Designing an antibody Fv against an ArsR family regulator

A tyrosine on a helix offers its ring for packing and its hydroxyl for hydrogen bonding. It marks the binding site on the target, an ArsR family transcriptional regulator from Methanomassiliicoccales. The site also takes in strands and a short loop, where arginines and a lysine supply positive charge.

Target sequence: MDARSISRVMNDDYCARMLVWAMEAPRTVAEMSNSLGIPISACYNRVHLLEGLDLMECVERRRSPSGKFIMVYSSRIRKATIFVDRGAMRVRLELNDGKVEDLPLLDADELL

Starting Fv: VH: QVQLQQSGTELKKPGASVKISCKATGYNFTNYEIEWIKQRPGHGLEWIGEIDPKNGETNYNENFKGKATFTANTSSNTVYMQLSSLTSEDSAVYYCARGEDEISFAYWGQGTLVTVSA VL: DIVMTQSQKFMSTSVGDRVSVTCKASQNIGSDLAWYQEKPGQSPKTLIYSASNRMSGVPDRFTGSASGTDFTLTITNVQSEDLAEYFCQQDYKMPFTFGGGTKLEIK

All structures and effects on binding described here come from computation, and none from experiment. Residues are numbered sequentially along each chain, without an antibody numbering scheme.

In the starting model, heavy-chain CDR3 reaches from the target's helical Tyr44 and His48 to its Ser64–Met71 segment. Heavy-chain Glu33 and Asp52 pair with target Arg63 and Arg61, respectively, while light-chain CDR3 meets target Gly67 and Lys68. Each candidate is made from, and compared with, the parent sequence, meaning the best design so far.

1. Heavy-chain Ile103Leu lowers predicted affinity. Both isomers pack against target Tyr44, but heavy-chain Glu100 loses its packing with target Met71, and heavy-chain Asp101 with target Lys68. Moving a side-chain branch may be enough to disturb neighbours in the loop.

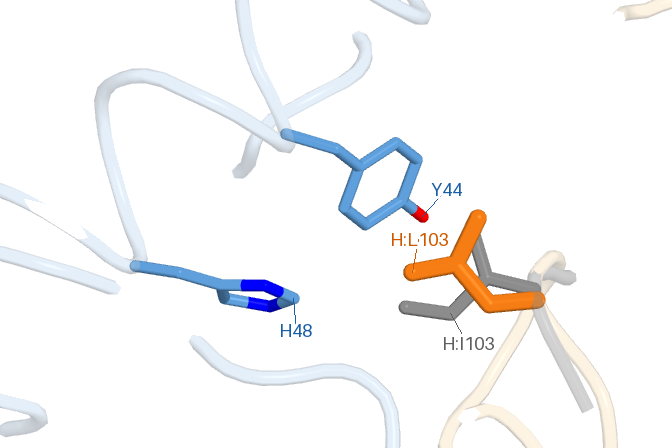
Heavy-chain Ile103Leu, with the old side chain gray, the new one orange, and target Tyr44 and His48 blue. Here and below, any dashes link polar atoms that lie close in one sampled model; a bond that most other predictions lack is treated as absent in the text.

2. With heavy-chain Glu50Tyr, predicted affinity is far lower. The glutamate only grazes target Arg63 and Gly67, yet the variant has no reliably modelled binding position. The ring may be too bulky, or the negative charge may matter near the arginine.

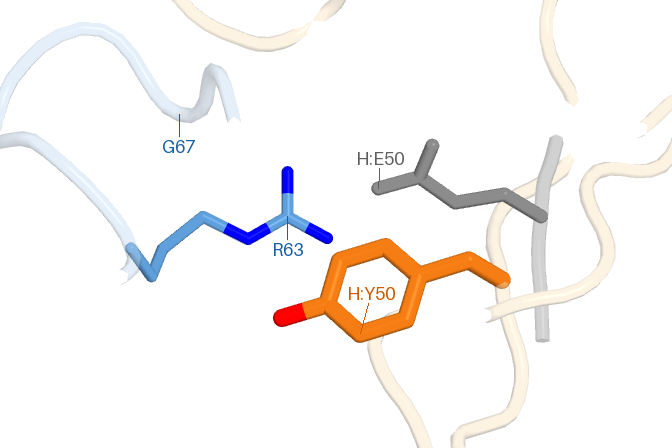
Heavy-chain Glu50Tyr beside target Arg63 and Gly67.

3. Light-chain Lys93Arg leaves predicted affinity about the same and is not kept. The lysine brushes target Ser66, and the arginine makes no consistent contact, suggesting that neither contributes much.

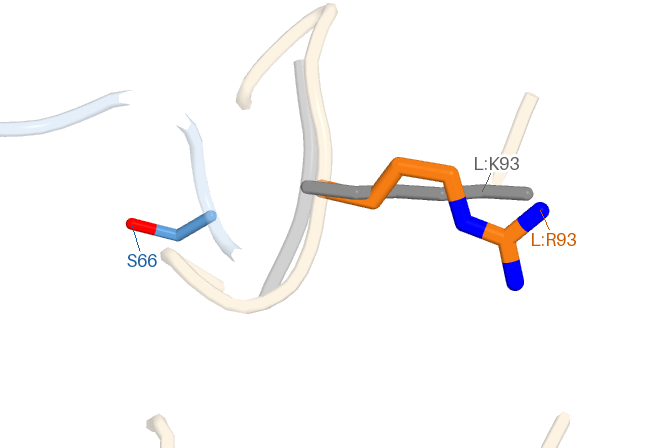
Light-chain Lys93Arg near target Ser66.

4. Light-chain Phe96Val gives much lower predicted affinity. The phenylalanine lies against target Lys68, and with valine the complex becomes uncertain. A broad ring can cover a lysine's hydrocarbon stem, which valine is probably too short to reach.

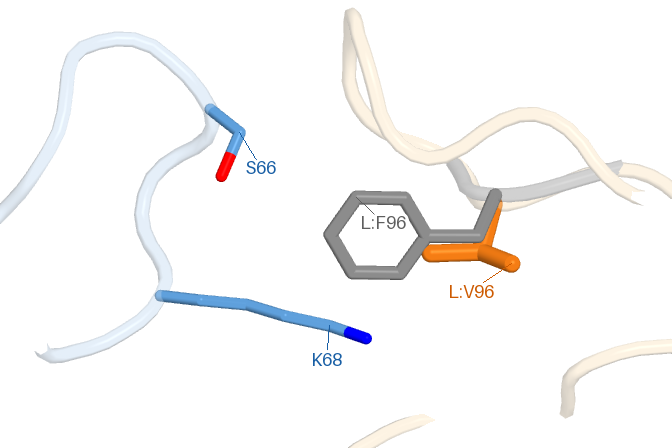
Light-chain Phe96Val, overlaid on the parent's pose, with target Ser66 and Lys68.

5. Heavy-chain Ile103Met and Tyr107Asp together lower predicted affinity sharply. In the parent, the isoleucine rests on target Tyr44, while the tyrosine both packs against and hydrogen-bonds to target His48. The candidate cannot be placed with confidence, and either swap could be responsible.

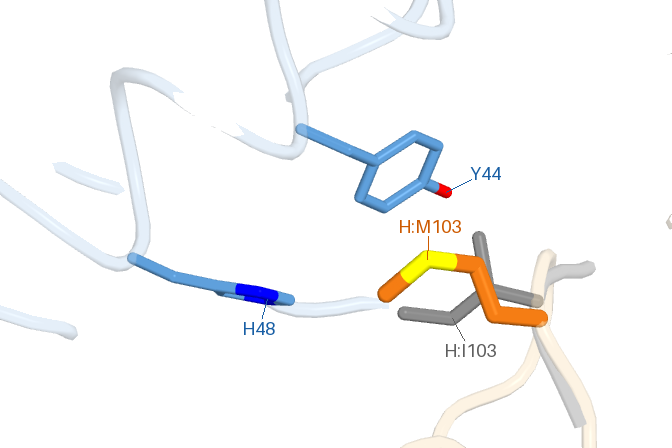
Heavy-chain Ile103Met, overlaid on the parent's pose, with target Tyr44 and His48.

6. For light-chain Asp91Trp, predicted affinity is far lower. The aspartate forms a salt bridge with target Lys68, which a large neutral ring cannot replace. Lost charge pairing and crowding are both plausible, though there is no dependable model to distinguish them.

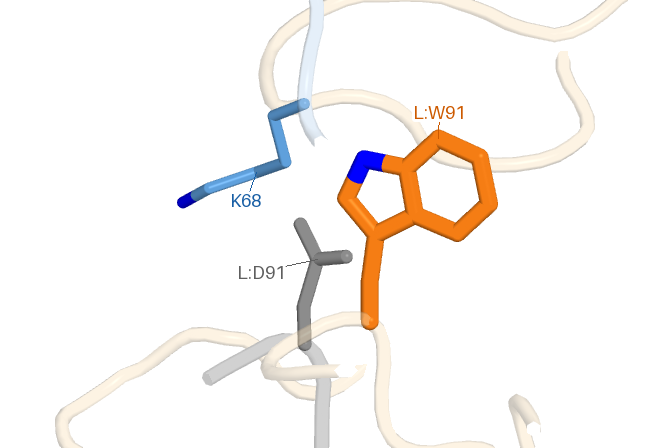
Light-chain Asp91Trp next to target Lys68.

7. Heavy-chain Glu102Asp with light-chain Phe96Tyr gives higher predicted affinity, and both swaps enter the parent sequence. The tyrosine preserves ring packing against target Lys68 and adds a hydrogen bond to the backbone of target Ser66. The shorter acid still touches target Tyr44 but loses its hydrogen bond to it. Nearby, the backbone of heavy-chain Asp101 gains a hydrogen bond to that tyrosine, and heavy-chain Ser104 loses one to target Lys68. The added hydroxyl is an appealing explanation, but neither swap is tested alone.

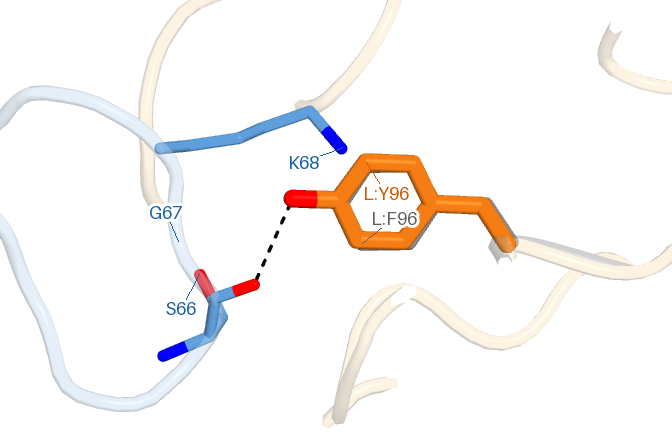
Light-chain Phe96Tyr with target Ser66, Gly67 and Lys68.

8. Combining heavy-chain Asn31Arg and Ser104Gly makes predicted affinity much lower and leaves the binding geometry unresolved. The asparagine sits against target Cys58, and the serine now only skims target Lys68. Arginine may be unwelcome near a basic surface, or glycine may loosen the loop.

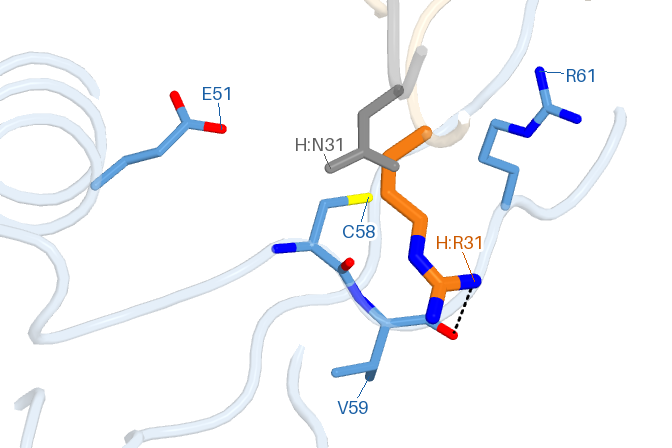
Heavy-chain Asn31Arg among target Glu51, Cys58, Val59 and Arg61.

9. Heavy-chain Asp101Trp plus light-chain Tyr49Ile also yields far lower predicted affinity. The aspartate hydrogen-bonds to target Ser64 and Ser66, and the tyrosine to the backbone of target Ser41. Neither replacement is likely to preserve these bonds, but without a trustworthy model or separate swaps their effects remain entangled.

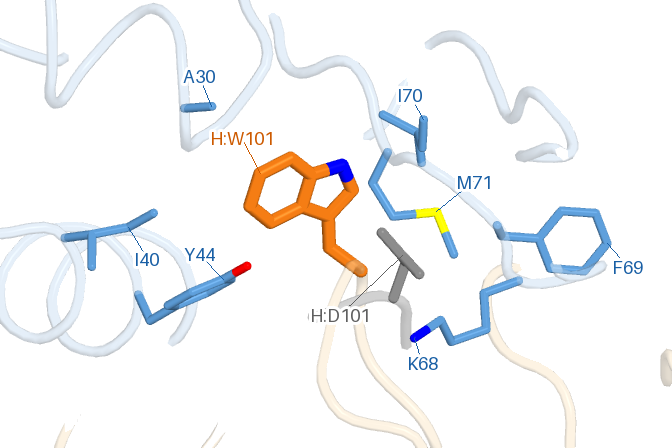
Heavy-chain Asp101Trp with target Tyr44, Lys68, Phe69, Ile70 and Met71.

10. After heavy-chain Asp52Asn, predicted affinity is much lower. The amide is nearly the size of the acid but cannot form its salt bridge with target Arg61, and no convincing complex emerges. Because shape changes so little, charge is the likely requirement.

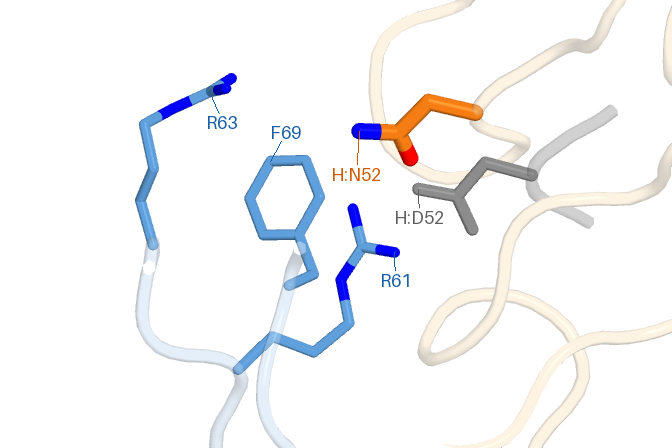
Heavy-chain Asp52Asn near target Arg61, Arg63 and Phe69.

11. Heavy-chain Glu100Phe has lower predicted affinity than the parent sequence. Hydrogen bonds to target His48 and Tyr73 give way to packing against target Tyr44, Val47 and His48. Heavy-chain Asp101 also rearranges, losing hydrogen bonds to target Tyr44 and Ser64 while gaining one to the target Met71 backbone. The new hydrophobic contact apparently does not repay the disturbed polar network.

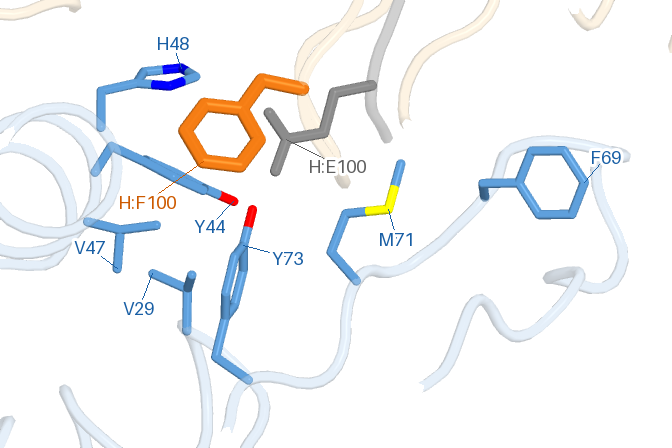
Heavy-chain Glu100Phe among target Tyr44, Val47, His48, Met71 and Tyr73.

12. With light-chain Ser56Thr and Tyr92His, predicted affinity is essentially unchanged, so the parent sequence stands. Threonine retains contact with target Asn45 and adds a hydrogen bond to the target Ser41 backbone. Histidine, like the tyrosine it replaces, hardly reaches target Pro65 and Ser66. An extra hydrogen bond need not bring a net gain.

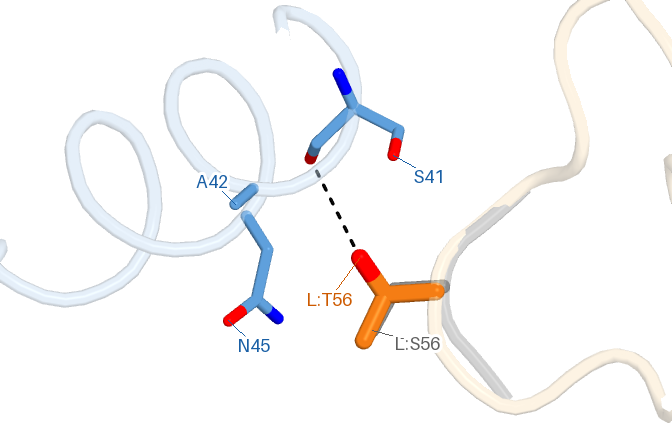
Light-chain Ser56Thr beside target Ser41, Ala42 and Asn45.

13. Light-chain Ser56Tyr and Tyr96Met together lower predicted affinity. The new tyrosine lies against target Ser41 as well as Asn45. Methionine still covers target Lys68 but lacks the hydrogen bond to target Ser66. Among other shifts, heavy-chain Phe105 loses its packing with that lysine. A poorer fit around the target loop may explain the result, although the swaps cannot be separated.

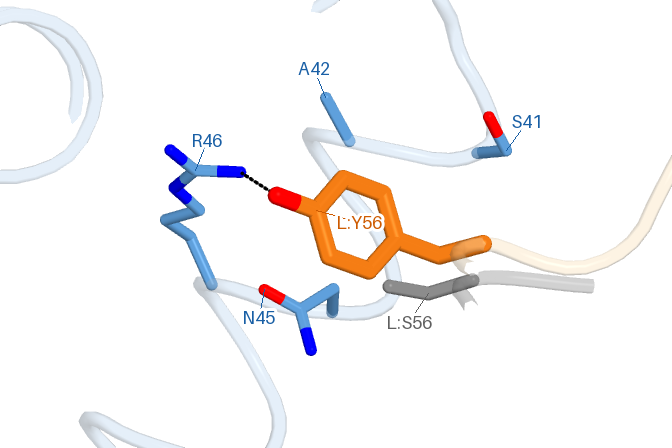
Light-chain Ser56Tyr with target Ser41, Ala42, Asn45 and Arg46.

14. Heavy-chain Asp101Glu makes predicted affinity far lower. The aspartate hydrogen-bonds to target Ser64 and Ser66 and pairs backbone to backbone with target Phe69. Glutamate loses these bonds and instead engages target Tyr44 and the Met71 backbone. The charge is the same, so one extra methylene seems to spoil the fit.

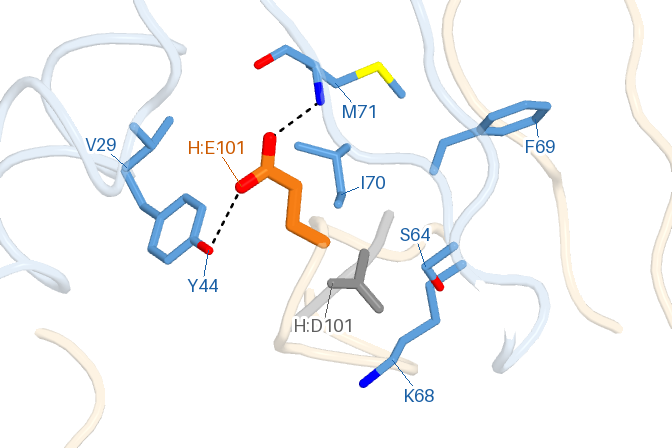
Heavy-chain Asp101Glu with target Tyr44, Ser64, Phe69, Ile70 and Met71.

15. When heavy-chain Tyr107Lys accompanies light-chain Tyr96Phe, predicted affinity is much lower. The swaps remove a ring from target His48 and a hydroxyl from beside target Ser66, and the resulting complex is uncertain. The starting design accommodates the phenylalanine, so suspicion falls more on the lysine, without proof.

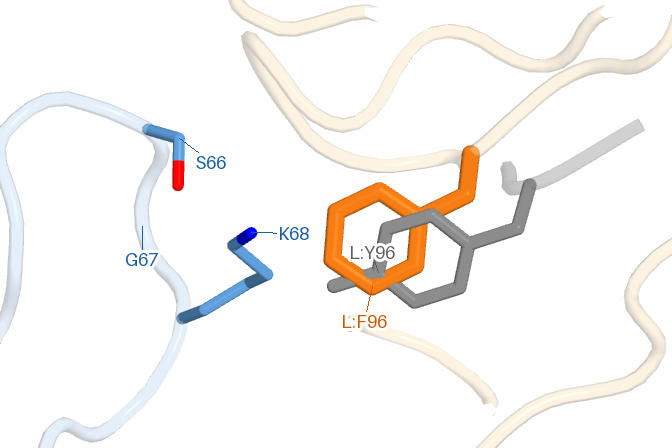
Light-chain Tyr96Phe near target Ser66, Gly67 and Lys68.

16. For light-chain Met94Arg, predicted affinity is higher, and the swap joins the parent sequence. Arginine keeps methionine's packing against target Gly67 and adds a hydrogen bond to its backbone. It also brings positive charge close to target Arg63, but heavy-chain Glu57 now forms a salt bridge with that target residue. The new bonds presumably outweigh the repulsion.

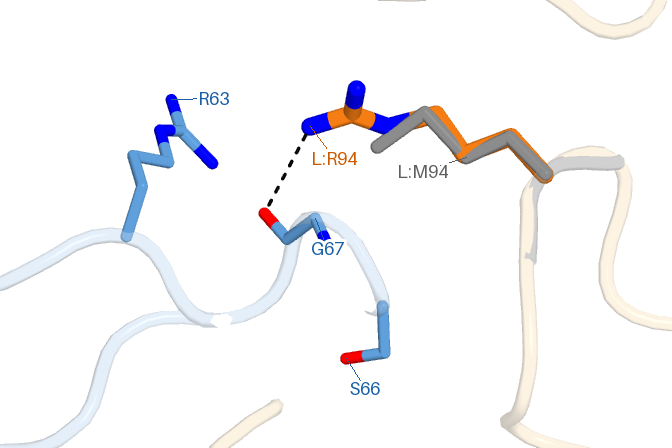
Light-chain Met94Arg beside target Arg63, Ser66 and Gly67.

17. Heavy-chain Ile103Gly with light-chain Ser56Gly gives far lower predicted affinity. The side chains that meet target Tyr44 and Asn45 are gone, and the Fv can no longer be positioned reliably. Lost packing or added flexibility at either site could account for this.

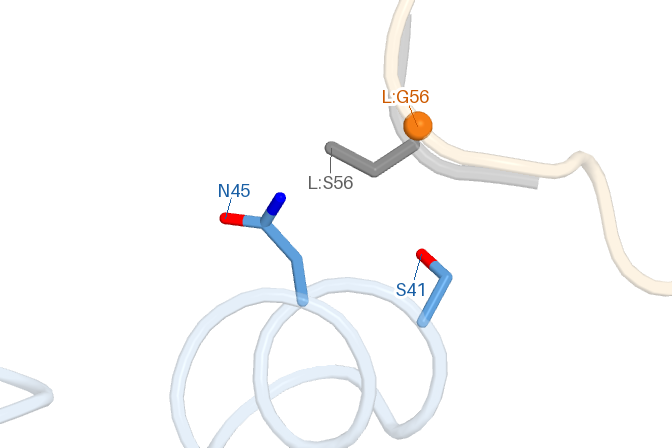
Light-chain Ser56Gly, overlaid on the parent's pose, with target Ser41 and Asn45.

The best design is candidate 16, carrying heavy-chain Glu102Asp and light-chain Met94Arg and Phe96Tyr. Its predicted affinity is far higher than that of the starting Fv, and its interface is modelled with moderate confidence.

Final Fv: VH: QVQLQQSGTELKKPGASVKISCKATGYNFTNYEIEWIKQRPGHGLEWIGEIDPKNGETNYNENFKGKATFTANTSSNTVYMQLSSLTSEDSAVYYCARGEDDISFAYWGQGTLVTVSA VL: DIVMTQSQKFMSTSVGDRVSVTCKASQNIGSDLAWYQEKPGQSPKTLIYSASNRMSGVPDRFTGSASGTDFTLTITNVQSEDLAEYFCQQDYKRPYTFGGGTKLEIK

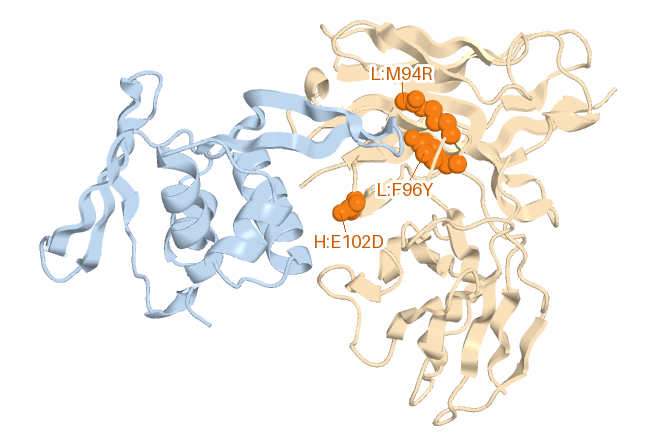
The final complex, with the target pale blue, the Fv pale orange, and side chains that differ from the start as orange spheres.

Against this target, the predictions favor acids facing the basic strands. Heavy-chain Asp52 pairs with target Arg61, and heavy-chain Glu33 and Glu57 with target Arg63. Heavy-chain Glu50 and light-chain Asp91 also appear worth keeping, although neither makes a clear contact in the final model. Around the target loop, the favored side chains are a short acid at heavy-chain 101, an aromatic ring at light-chain 96 (tyrosine, alongside heavy-chain Asp102) and arginine at light-chain 94.

Along the helix, the models favor polar heavy-chain Glu100 at target His48 and branched heavy-chain Ile103 against target Tyr44. Heavy-chain Tyr107 and light-chain Tyr49 supply both packing and hydrogen bonds, though they are tested only in paired swaps. Light-chain 56, 92 and 93 tolerate modest changes without predicted gain. The predictions argue against neutralizing the interface acids or replacing them with large rings, lengthening heavy-chain Asp101, shrinking light-chain 96 and, more tentatively, adding glycine to heavy-chain CDR3.